# Designing a nanobody against a nucleotidyltransferase domain

The target is a nucleotidyltransferase domain-containing protein from Pseudomonadota.

Target sequence: MSTLLSRLRNILENQPDIRQALVFGSVAVGAARHDSDLDIAVEATHPLDAEEKLRLIEALAETIGRPVDLIDLKTIGSPLLGQILKHGQRILGSDADHAELIRRHLFDTEDFQPYVERMLRERRQAWIG

Starting nanobody: QVKLEESGGGSVQAGGSLRLSCAASGHTSGIIYMGWFRQVPGKEREGVARILVRSGKTWYADSVRDRFTISQDNAKNTVYLQMNSLKLEDTAIYYCTLRPLLLSGSYSFADVWGQGTQVTVSS

Co-folded model of the target and the binder:
């Protein structure tokens, strides 16, 4: 884990109610400039209200020294959740919590397309025999 | 619907100064960041300066540090960019941006962008 990710983990471990967190965007894929915004997704025990989001953003930004974009994993939609799951780096949280995010994304997007395509191919072959 | 209106752009000789203004109007539940990006035609937009509206914490690109200053007037929902010691490389379209605080939905960071204002620095 990089020094940046270690510092983020330390900050978030000291926050009450945070269950898991991931860094995503350019920092997660190693393309970040030193002045890039930090994209971080967090899950608390509850959906974050305005004050909680602002407090977390302030705490992270003050320590890390760059602007922070904070995403609440409990409330985000599946296009962004999918990108976070595919390309993000986990910094805090259990495997069980992470698996639940994956389960939610799959059900939200009906990401059964490869399975549906296989079924249709097999039916078409039966018709064109 | 939040709208951003930039002003203050123009032409100036190298070493000169300009001050950009950006006024926000319309409804919002709150503002997390306001800031300035710039774009040289044919290149990607780059961040210039940003301010965390509640705390006043500021950030600057390395290329403008110590030359540009972002500030705000919360009574007018306005941010300013004071640009000093301007260089030829500062020539760009400057965009004001705003990150609203969104409590509902899954898309909590859709930025609002202004129309842009041209800054041209000549030798």
């Amino acid at each position: 884990m990089s020094t940046l990710l270690s510092r983020l983990r330390n900050i978030l471990e000291n926050q009450p109610d945070i269950r898991q967190a991931l860094v995503f965007g350019s920092v997660a894929v190693g393309a970040a400039r030193h002045d890039s915004d930090l994209d971080i997704a967090v899950e608390a025990t509850h959906p974050l209200d305005a004050e909680e989001k602002l407090r977390l953003i302030e705490a992270l930004a003050e320590t890390i020294g760059r602007p922070v974009d904070l995403i609440d994993l409990k409330t985000i939609g599946s296009p962004l959740l999918g990108q976070i799951l595919k390309h993000g780096q986990r910094i805090l949280g259990s495997d069980a919590d992470h698996a639940e995010l994956i389960r939610r994304h799959l059900f939200d997007t009906e990401d059964f397309q490869p399975y549906v395509e296989r079924m249709l191919r097999e039916r078409r072959q039966a018709w064109i025999g | 619907q939040v709208k951003l209106e930039e002003s203050g752009g123009g032409s100036v000789q190298a070493g000169g100064s300009l001050r950009l203004s950006c006024a926000a109007s319309g409804h919002t539940s709150g503002i997390i960041y306001m800031g300035w990006f710039r774009q040289v035609p044919g290149k990607e937009r780059e961040g210039v300066a940003r301010i965390l509206v509640r705390s006043g914490k500021t950030w600057y690109a390395d290329s403008v540090r110590d030359r540009f200053t972002i500030s705000q007037d919360n009574a007018k929902n306005t941010v300013y960019l004071q640009m000093n010691s301007l260089k030829l490389e500062d020539t760009a379209i400057y965009y004001c941006t705003l990150r609203p605080l969104l409590l509902s939905g899954s898309y909590s960071f859709a930025d609002v962008w202004g129309q842009g204002t041209q800054v041209t620095v000549s030798s």

All structures and binding outcomes here are computer predictions, not measurements.

## CDR1 and CDR2 against the target helix

The first mutant is I32L/L52Y. In the starting nanobody, I32 of CDR1 rests against target L54 and I57, while L52 of CDR2 lies against target E58 on the same helix. The modelled interaction gets much weaker, and the starting design remains the current lead. No reliable binding pose emerges, so there are no new contacts to inspect. Altered branching at binder position 32 or a bulky ring at 52 may fit the helix poorly, but their effects cannot be separated.

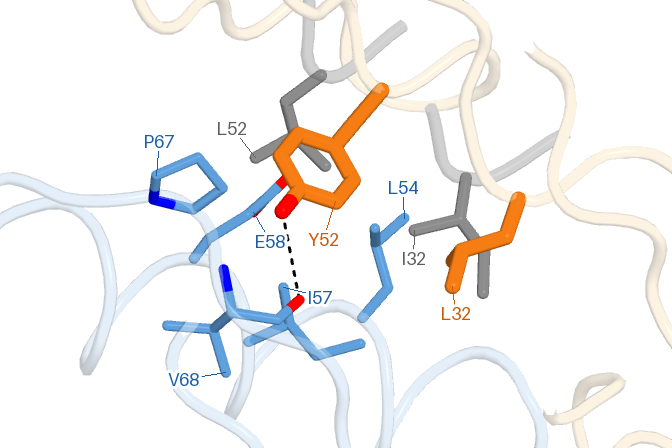
Binder substitutions I32L and L52Y are shown with old side chains in gray, new ones in orange, and target L54, I57, E58, P67 and V68 in blue. Each close-up shows one of several predicted models, with close polar atoms joined by dashes; the text goes by what most predictions agree on, which may be fewer bonds.

Next comes I32V/K57F/S106D. Binder I32 touches target L54 and I57, binder K57 lies against target E62, and S106 in CDR3 has no lasting partner. This combination strengthens the modelled interaction and becomes the current lead. Binder V32 and F57 keep their predecessors' partners, and D106 makes no steady contact. Elsewhere, binder L52 now touches target E62, binder S55 hydrogen bonds to that glutamate, and binder L101 reaches target L54. A smaller valine and a flat ring may let the loops settle more closely, though no single substitution can take the credit.

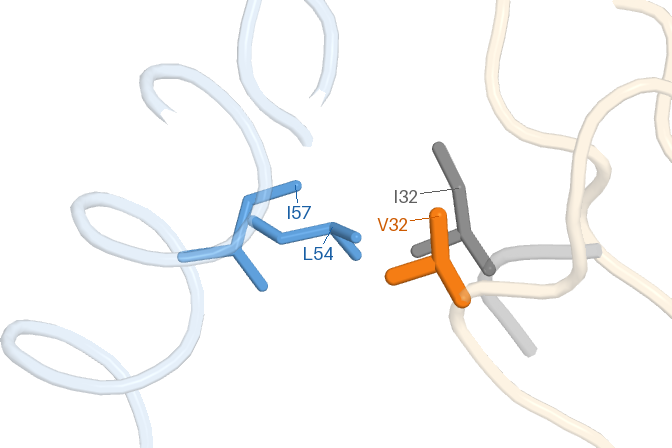
Binder substitution I32V is shown beside target L54 and I57.

## CDR3 and its hydrophobic neighbors

Y107W enlarges a CDR3 aromatic residue that sits against target I71 and I76. The result is a far weaker modelled interaction, and the substitution is dropped. The nanobody can no longer be placed with confidence. Tryptophan might seem a natural partner for isoleucines, but its larger ring system may not fit the space.

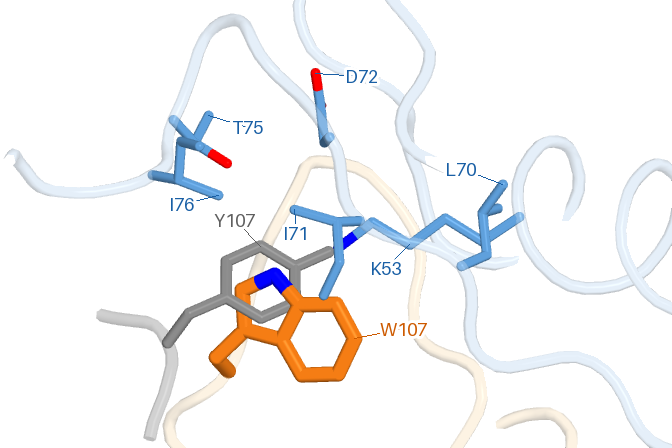
Binder substitution Y107W is overlaid on the earlier design's pose, near target K53, L70, I71 and I76.

S104H/S108H replaces two CDR3 serines: S104 grazes target K53 and T75, and S108 has no stable contact. The modelled interaction gets stronger, so both histidines join the current lead. Binder H104 only brushes target T75 and binder H108 only brushes target F24, while binder L52 loses its contact with target E62. A histidine ring offers more surface than serine, but such light contacts do not explain the gain.

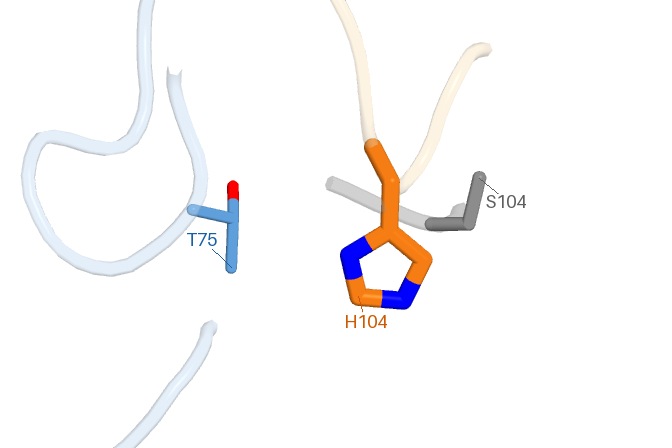
Binder substitution S104H is shown with target T75.

## The target loop around P67

W59M exchanges a rigid CDR2 ring, which lies on target R66 and P67, for a flexible chain. With methionine, the modelled interaction is stronger, and this mutant becomes the current lead. Binder M59 keeps those partners and adds target G65. Binder L52 regains target E62, and framework D62 now meets target D35, forming a hydrogen bond involving the backbone. The slimmer side chain probably follows the target loop more closely and lets its neighbors approach.

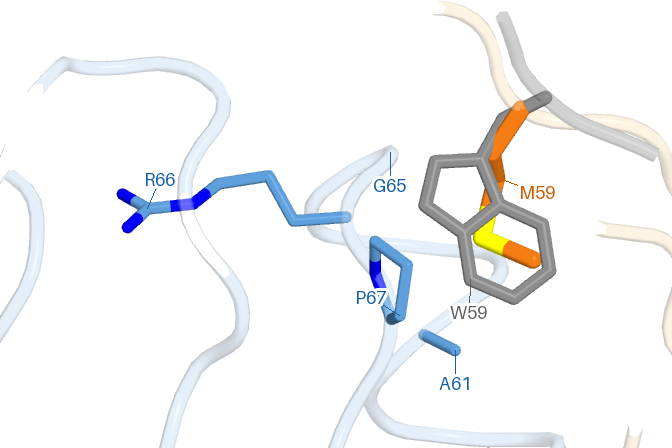
Binder substitution W59M is shown with target A61, G65, R66 and P67.

In M59L/H104E, the binder residues replaced are M59, which covers target G65, R66 and P67, and H104, which now skims target K53. The modelled interaction is essentially unchanged, and the current lead is retained. Binder L59 covers the same loop, and E104 only grazes the target lysine despite their opposite charges. Unless the effects cancel, leucine appears to stand in for methionine, and position 104 gains little from an acid.

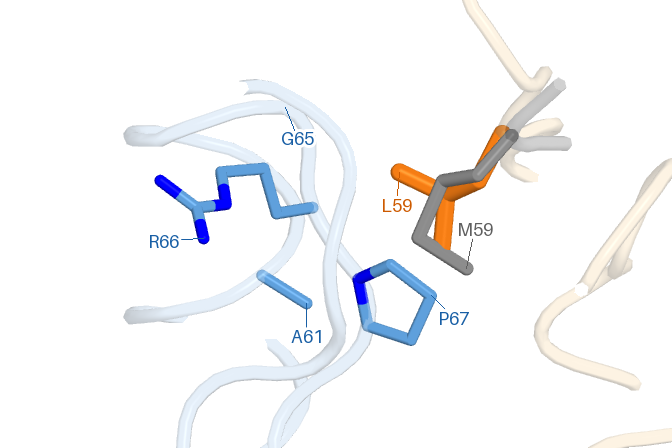
Binder substitution M59L appears beside target A61, G65, R66 and P67.

## CDR2 and the target's acidic residues

R54Y/D106E alters both CDR2 and CDR3. Binder R54 forms salt bridges with target E51 and E58 and leans on target L54, whereas binder D106 now lightly touches target L80. The pair weakens the modelled interaction and is not kept. Binder Y54 scarcely reaches target E58, and binder E106 has no steady partner. Losing the positive charge beside the glutamates is the likelier cause, although this mutant does not isolate it.

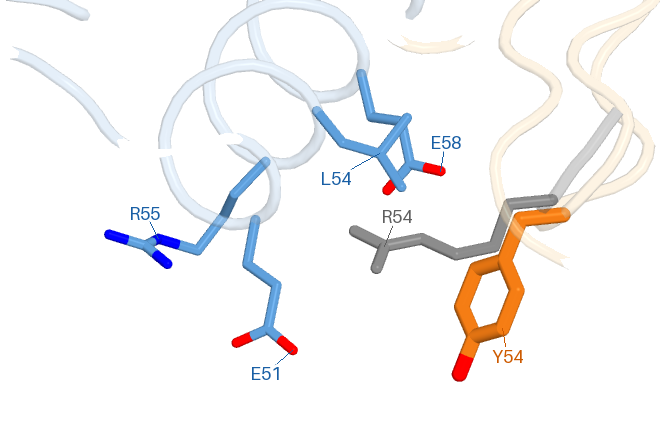
Binder substitution R54Y is shown with target E51, L54, R55 and E58.

R50D/M59L reverses the charge of binder R50, which forms a salt bridge with target D37 and touches target P67, and replaces binder M59 on target G65, R66 and P67. The modelled interaction gets weaker, leaving the current lead in place. Binder D50 still touches target P67 but has no salt bridge, and binder L59 contacts target A61, R66 and P67. The nanobody shifts: its S55 and F57 pick up target E58, while its V32 leaves target L54 and I57. Since M59L seemed tolerated earlier, the probable cause is placing an acid near target D37.

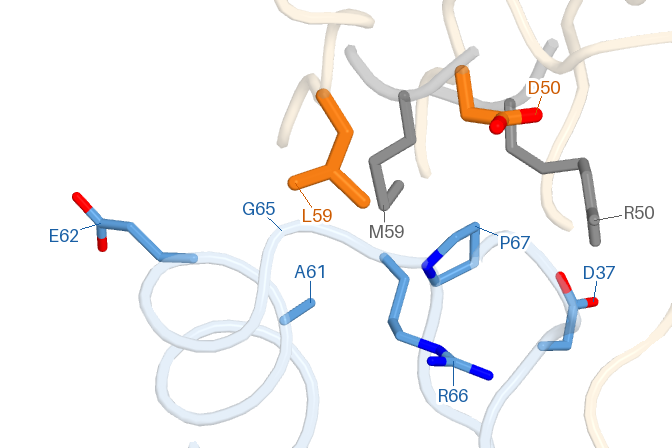
Binder substitutions R50D and M59L are shown with target D37, A61, G65, R66 and P67.

R54I changes only the binder arginine that pairs with target E51 and E58 and rests on target L54. Here the modelled interaction weakens, and arginine stays. Isoleucine makes no lasting contact with the target. Arginine probably suits this site because its long chain lies along the leucine while carrying a positive charge to the glutamates. Isoleucine has neither the reach nor the charge.

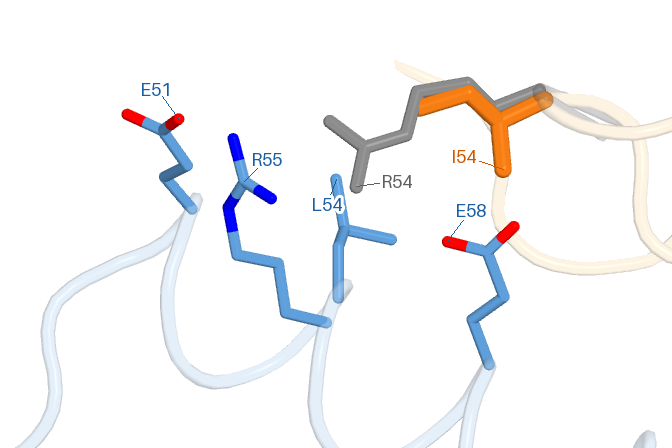
Binder substitution R54I appears with target E51, L54, R55 and E58.

F57M/D106E replaces the binder ring lying on target E62 and lengthens the binder aspartate that brushes target L80. A weaker modelled interaction follows, and neither substitution is carried forward. Binder M57 touches target A61 as well as E62, while binder E106 finds no stable contact. A flexible chain may cover this surface less well than a ring, but the change at 106 could also contribute.

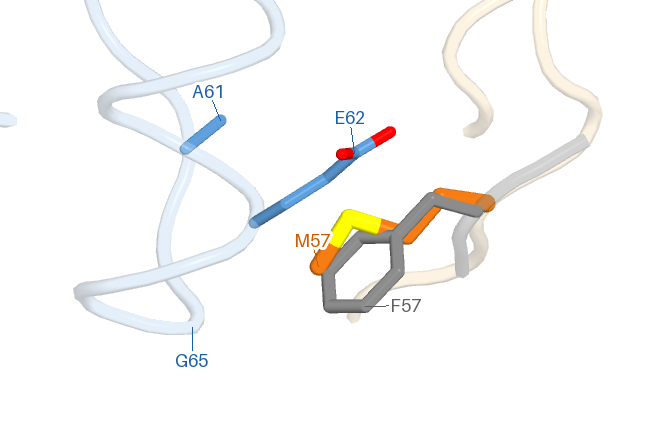
Binder substitution F57M is shown with target A61, E62 and G65.

F57I alone puts a branched aliphatic side chain in place of that same ring on target E62. This makes the modelled interaction weaker, so phenylalanine remains. Binder I57 still touches target E62, but binder L52 and S55 lose their contacts with that glutamate, and binder M59 loses target G65. The shape of phenylalanine seems to support the surrounding CDR2 contacts in a way that hydrophobicity alone does not.

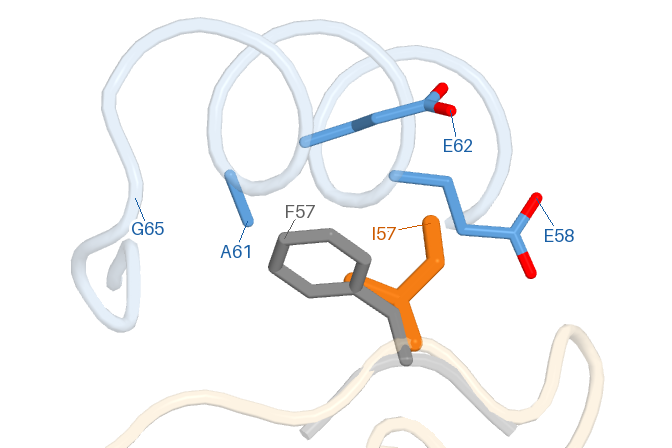
Binder substitution F57I is shown beside target E58, A61, E62 and G65.

## The surface between helix and strand

V32Y/Y33W/L103V spans CDR1 and CDR3. Binder V32 sits on target L54 and I57. Binder Y33 contacts target I57, P67 and V68 and hydrogen bonds to the V68 backbone. Binder L103 touches target A50 and makes a backbone hydrogen bond with target K53. The modelled interaction becomes much weaker, and the current lead stands. In a shifted pose, binder W33 keeps the hydrogen bond and contacts target I57, A61 and P67, but binder Y32 has no steady partner and V103 only grazes target K53. The salt bridge from binder R54 to target E51 also disappears. Enlarging adjacent CDR1 residues may push the nanobody out of position, though L103V could share the blame.

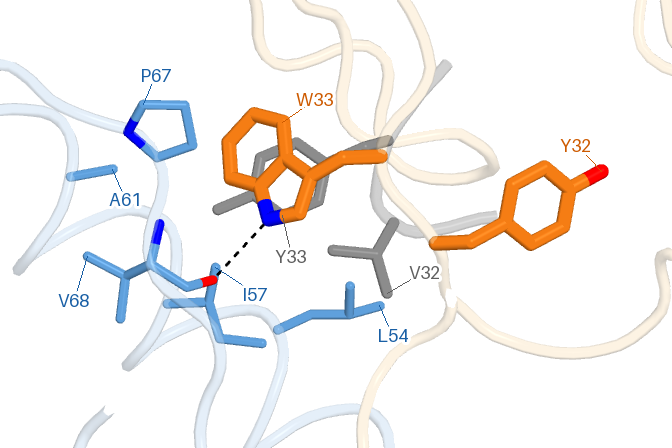
Binder substitutions V32Y and Y33W are shown with target L54, I57, A61, P67 and V68.

V32I/F57W restores the original isoleucine where binder V32 meets target L54 and I57, and enlarges the binder ring on target E62. The modelled interaction loses strength, and the mutant is set aside. Binder I32 keeps the same partners, while binder W57 spreads over target A61, E62 and G65. However, binder Y33 no longer nestles against target V68, and binder D62 loses its backbone hydrogen bond with target D35, along with the close approach of their like charges. Extra bulk may gain local contact at the expense of fit elsewhere.

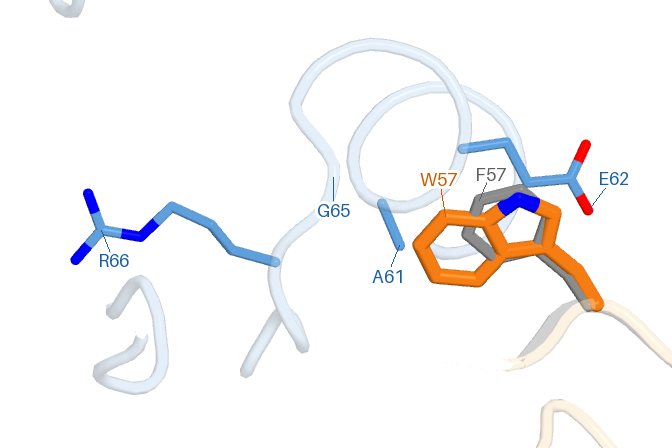
Binder substitution F57W appears with target A61, E62, G65 and R66.

## Arginines and tyrosines across the interface

R50F/R54N replaces binder R50, paired with target D37 beside P67, and binder R54, paired with target E51 and E58. The modelled interaction weakens sharply, and both arginines are retained. No dependable pose is found. Neutral side chains cannot form these salt bridges, which plausibly help orient CDR2 on the acidic surface.

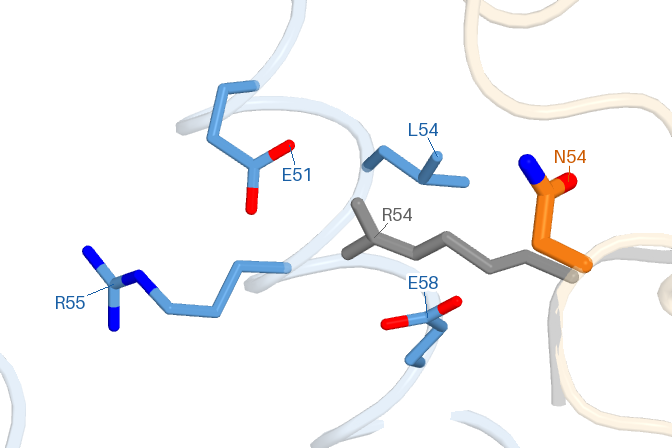
Binder substitution R54N is overlaid on the earlier design's pose, with target E51, L54, R55 and E58.

R54V/D106I/Y107I introduces three branched hydrophobic residues. In the current lead, binder R54 bridges target E51 and E58, binder D106 brushes target L80, and binder Y107 only skims target K53, L70 and I71. The modelled interaction is far weaker, and nothing is carried forward. Binder V54 touches target E58 without a charge to pair with it, binder I106 has no steady contact, and binder I107 lies against target D69. Lost salt bridges and nonpolar groups placed against acids could both contribute.

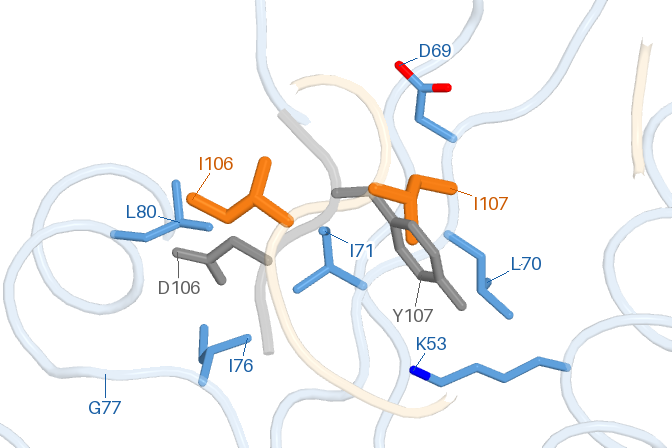
Binder substitutions D106I and Y107I are shown with target K53, D69, L70, I71 and L80.

Y33S/R99A shortens two binder side chains: Y33, which lies among target I57, P67 and V68, and R99, which forms a salt bridge with target D69. A much weaker modelled interaction results, so the current lead is unchanged. The pose is too uncertain to assign contacts. Serine presumably cannot fill the tyrosine's space, and alanine cannot pair with an acid, but the cost of each is unknown.

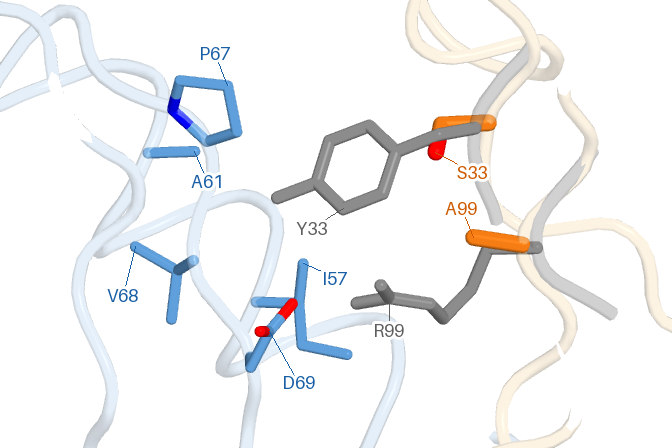
Binder substitutions Y33S and R99A are overlaid on the earlier design's pose, with target I57, P67, V68 and D69.

L52Y/R54K/Y107L changes binder L52, which rests on target E58 and E62, binder R54, which pairs with target E51 and E58, and binder Y107, which grazes target K53, L70 and I71. Together they greatly weaken the modelled interaction and are discarded. The complex has no trustworthy pose, even though lysine preserves the positive charge. Both mutants containing L52Y end this way, which suggests crowding at the helix, but neither tests it alone.

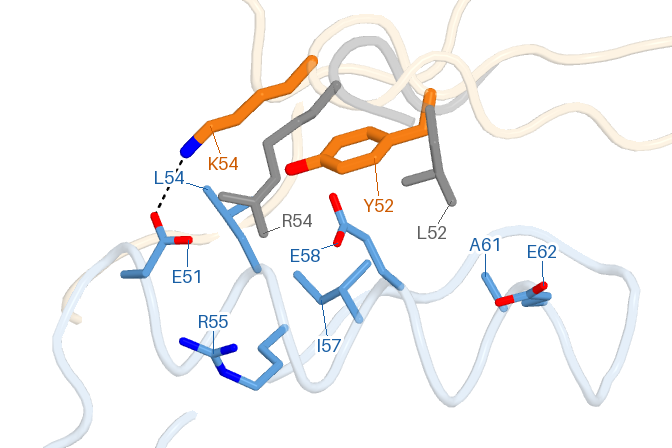
Binder substitutions L52Y and R54K are shown with target E51, L54, E58 and E62.

## The interface as a whole

The best design is the current lead established by W59M. It carries I32V/K57F/W59M/S104H/S106D/S108H, and its modelled interaction is much stronger than that of the starting nanobody, with a confidently predicted interface.

Final nanobody: QVKLEESGGGSVQAGGSLRLSCAASGHTSGIVYMGWFRQVPGKEREGVARILVRSGFTMYADSVRDRFTISQDNAKNTVYLQMNSLKLEDTAIYYCTLRPLLLHGDYHFADVWGQGTQVTVSS

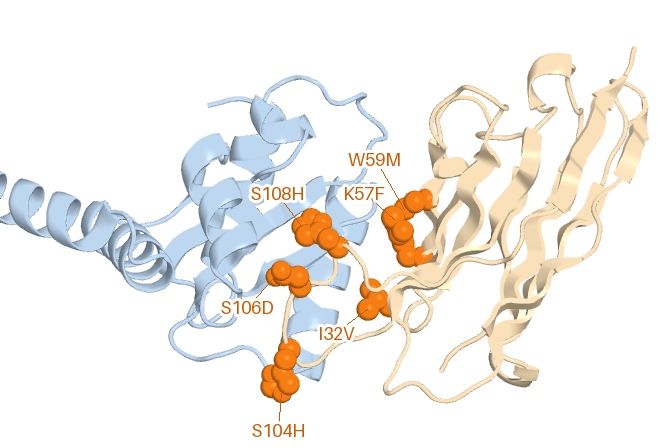
The final complex is shown with the target in pale blue, the binder in pale orange, and side chains that differ from the start as orange spheres.

The predictions favor a binder that meets this target's acids with arginines: R50 for target D37, R54 for target E51 and E58, and R99 for target D69. The evidence is most direct for R54, the only one changed alone. Binder Y33 adds a ring that also hydrogen bonds to the target V68 backbone, binder S55 bonds to target E62, and binder L101 to L103 hold the helix around target A50, K53 and L54.

Around these contacts, the predictions favor close fit over bulk: a small valine at binder position 32, leucine at 52, phenylalanine at 57, and methionine or probably leucine at 59. In CDR3 they favor keeping Y107 and adding the histidine pair. Binder H108 rests against target F24 and L80 in the final model, while position 104 seems more tolerant.

For predicted binding, the changes to avoid are removing or reversing the positive charges, isoleucine at binder position 57, and tryptophan at 107. Large rings at 32 and 52 also look unfavorable, though they appear only alongside other substitutions.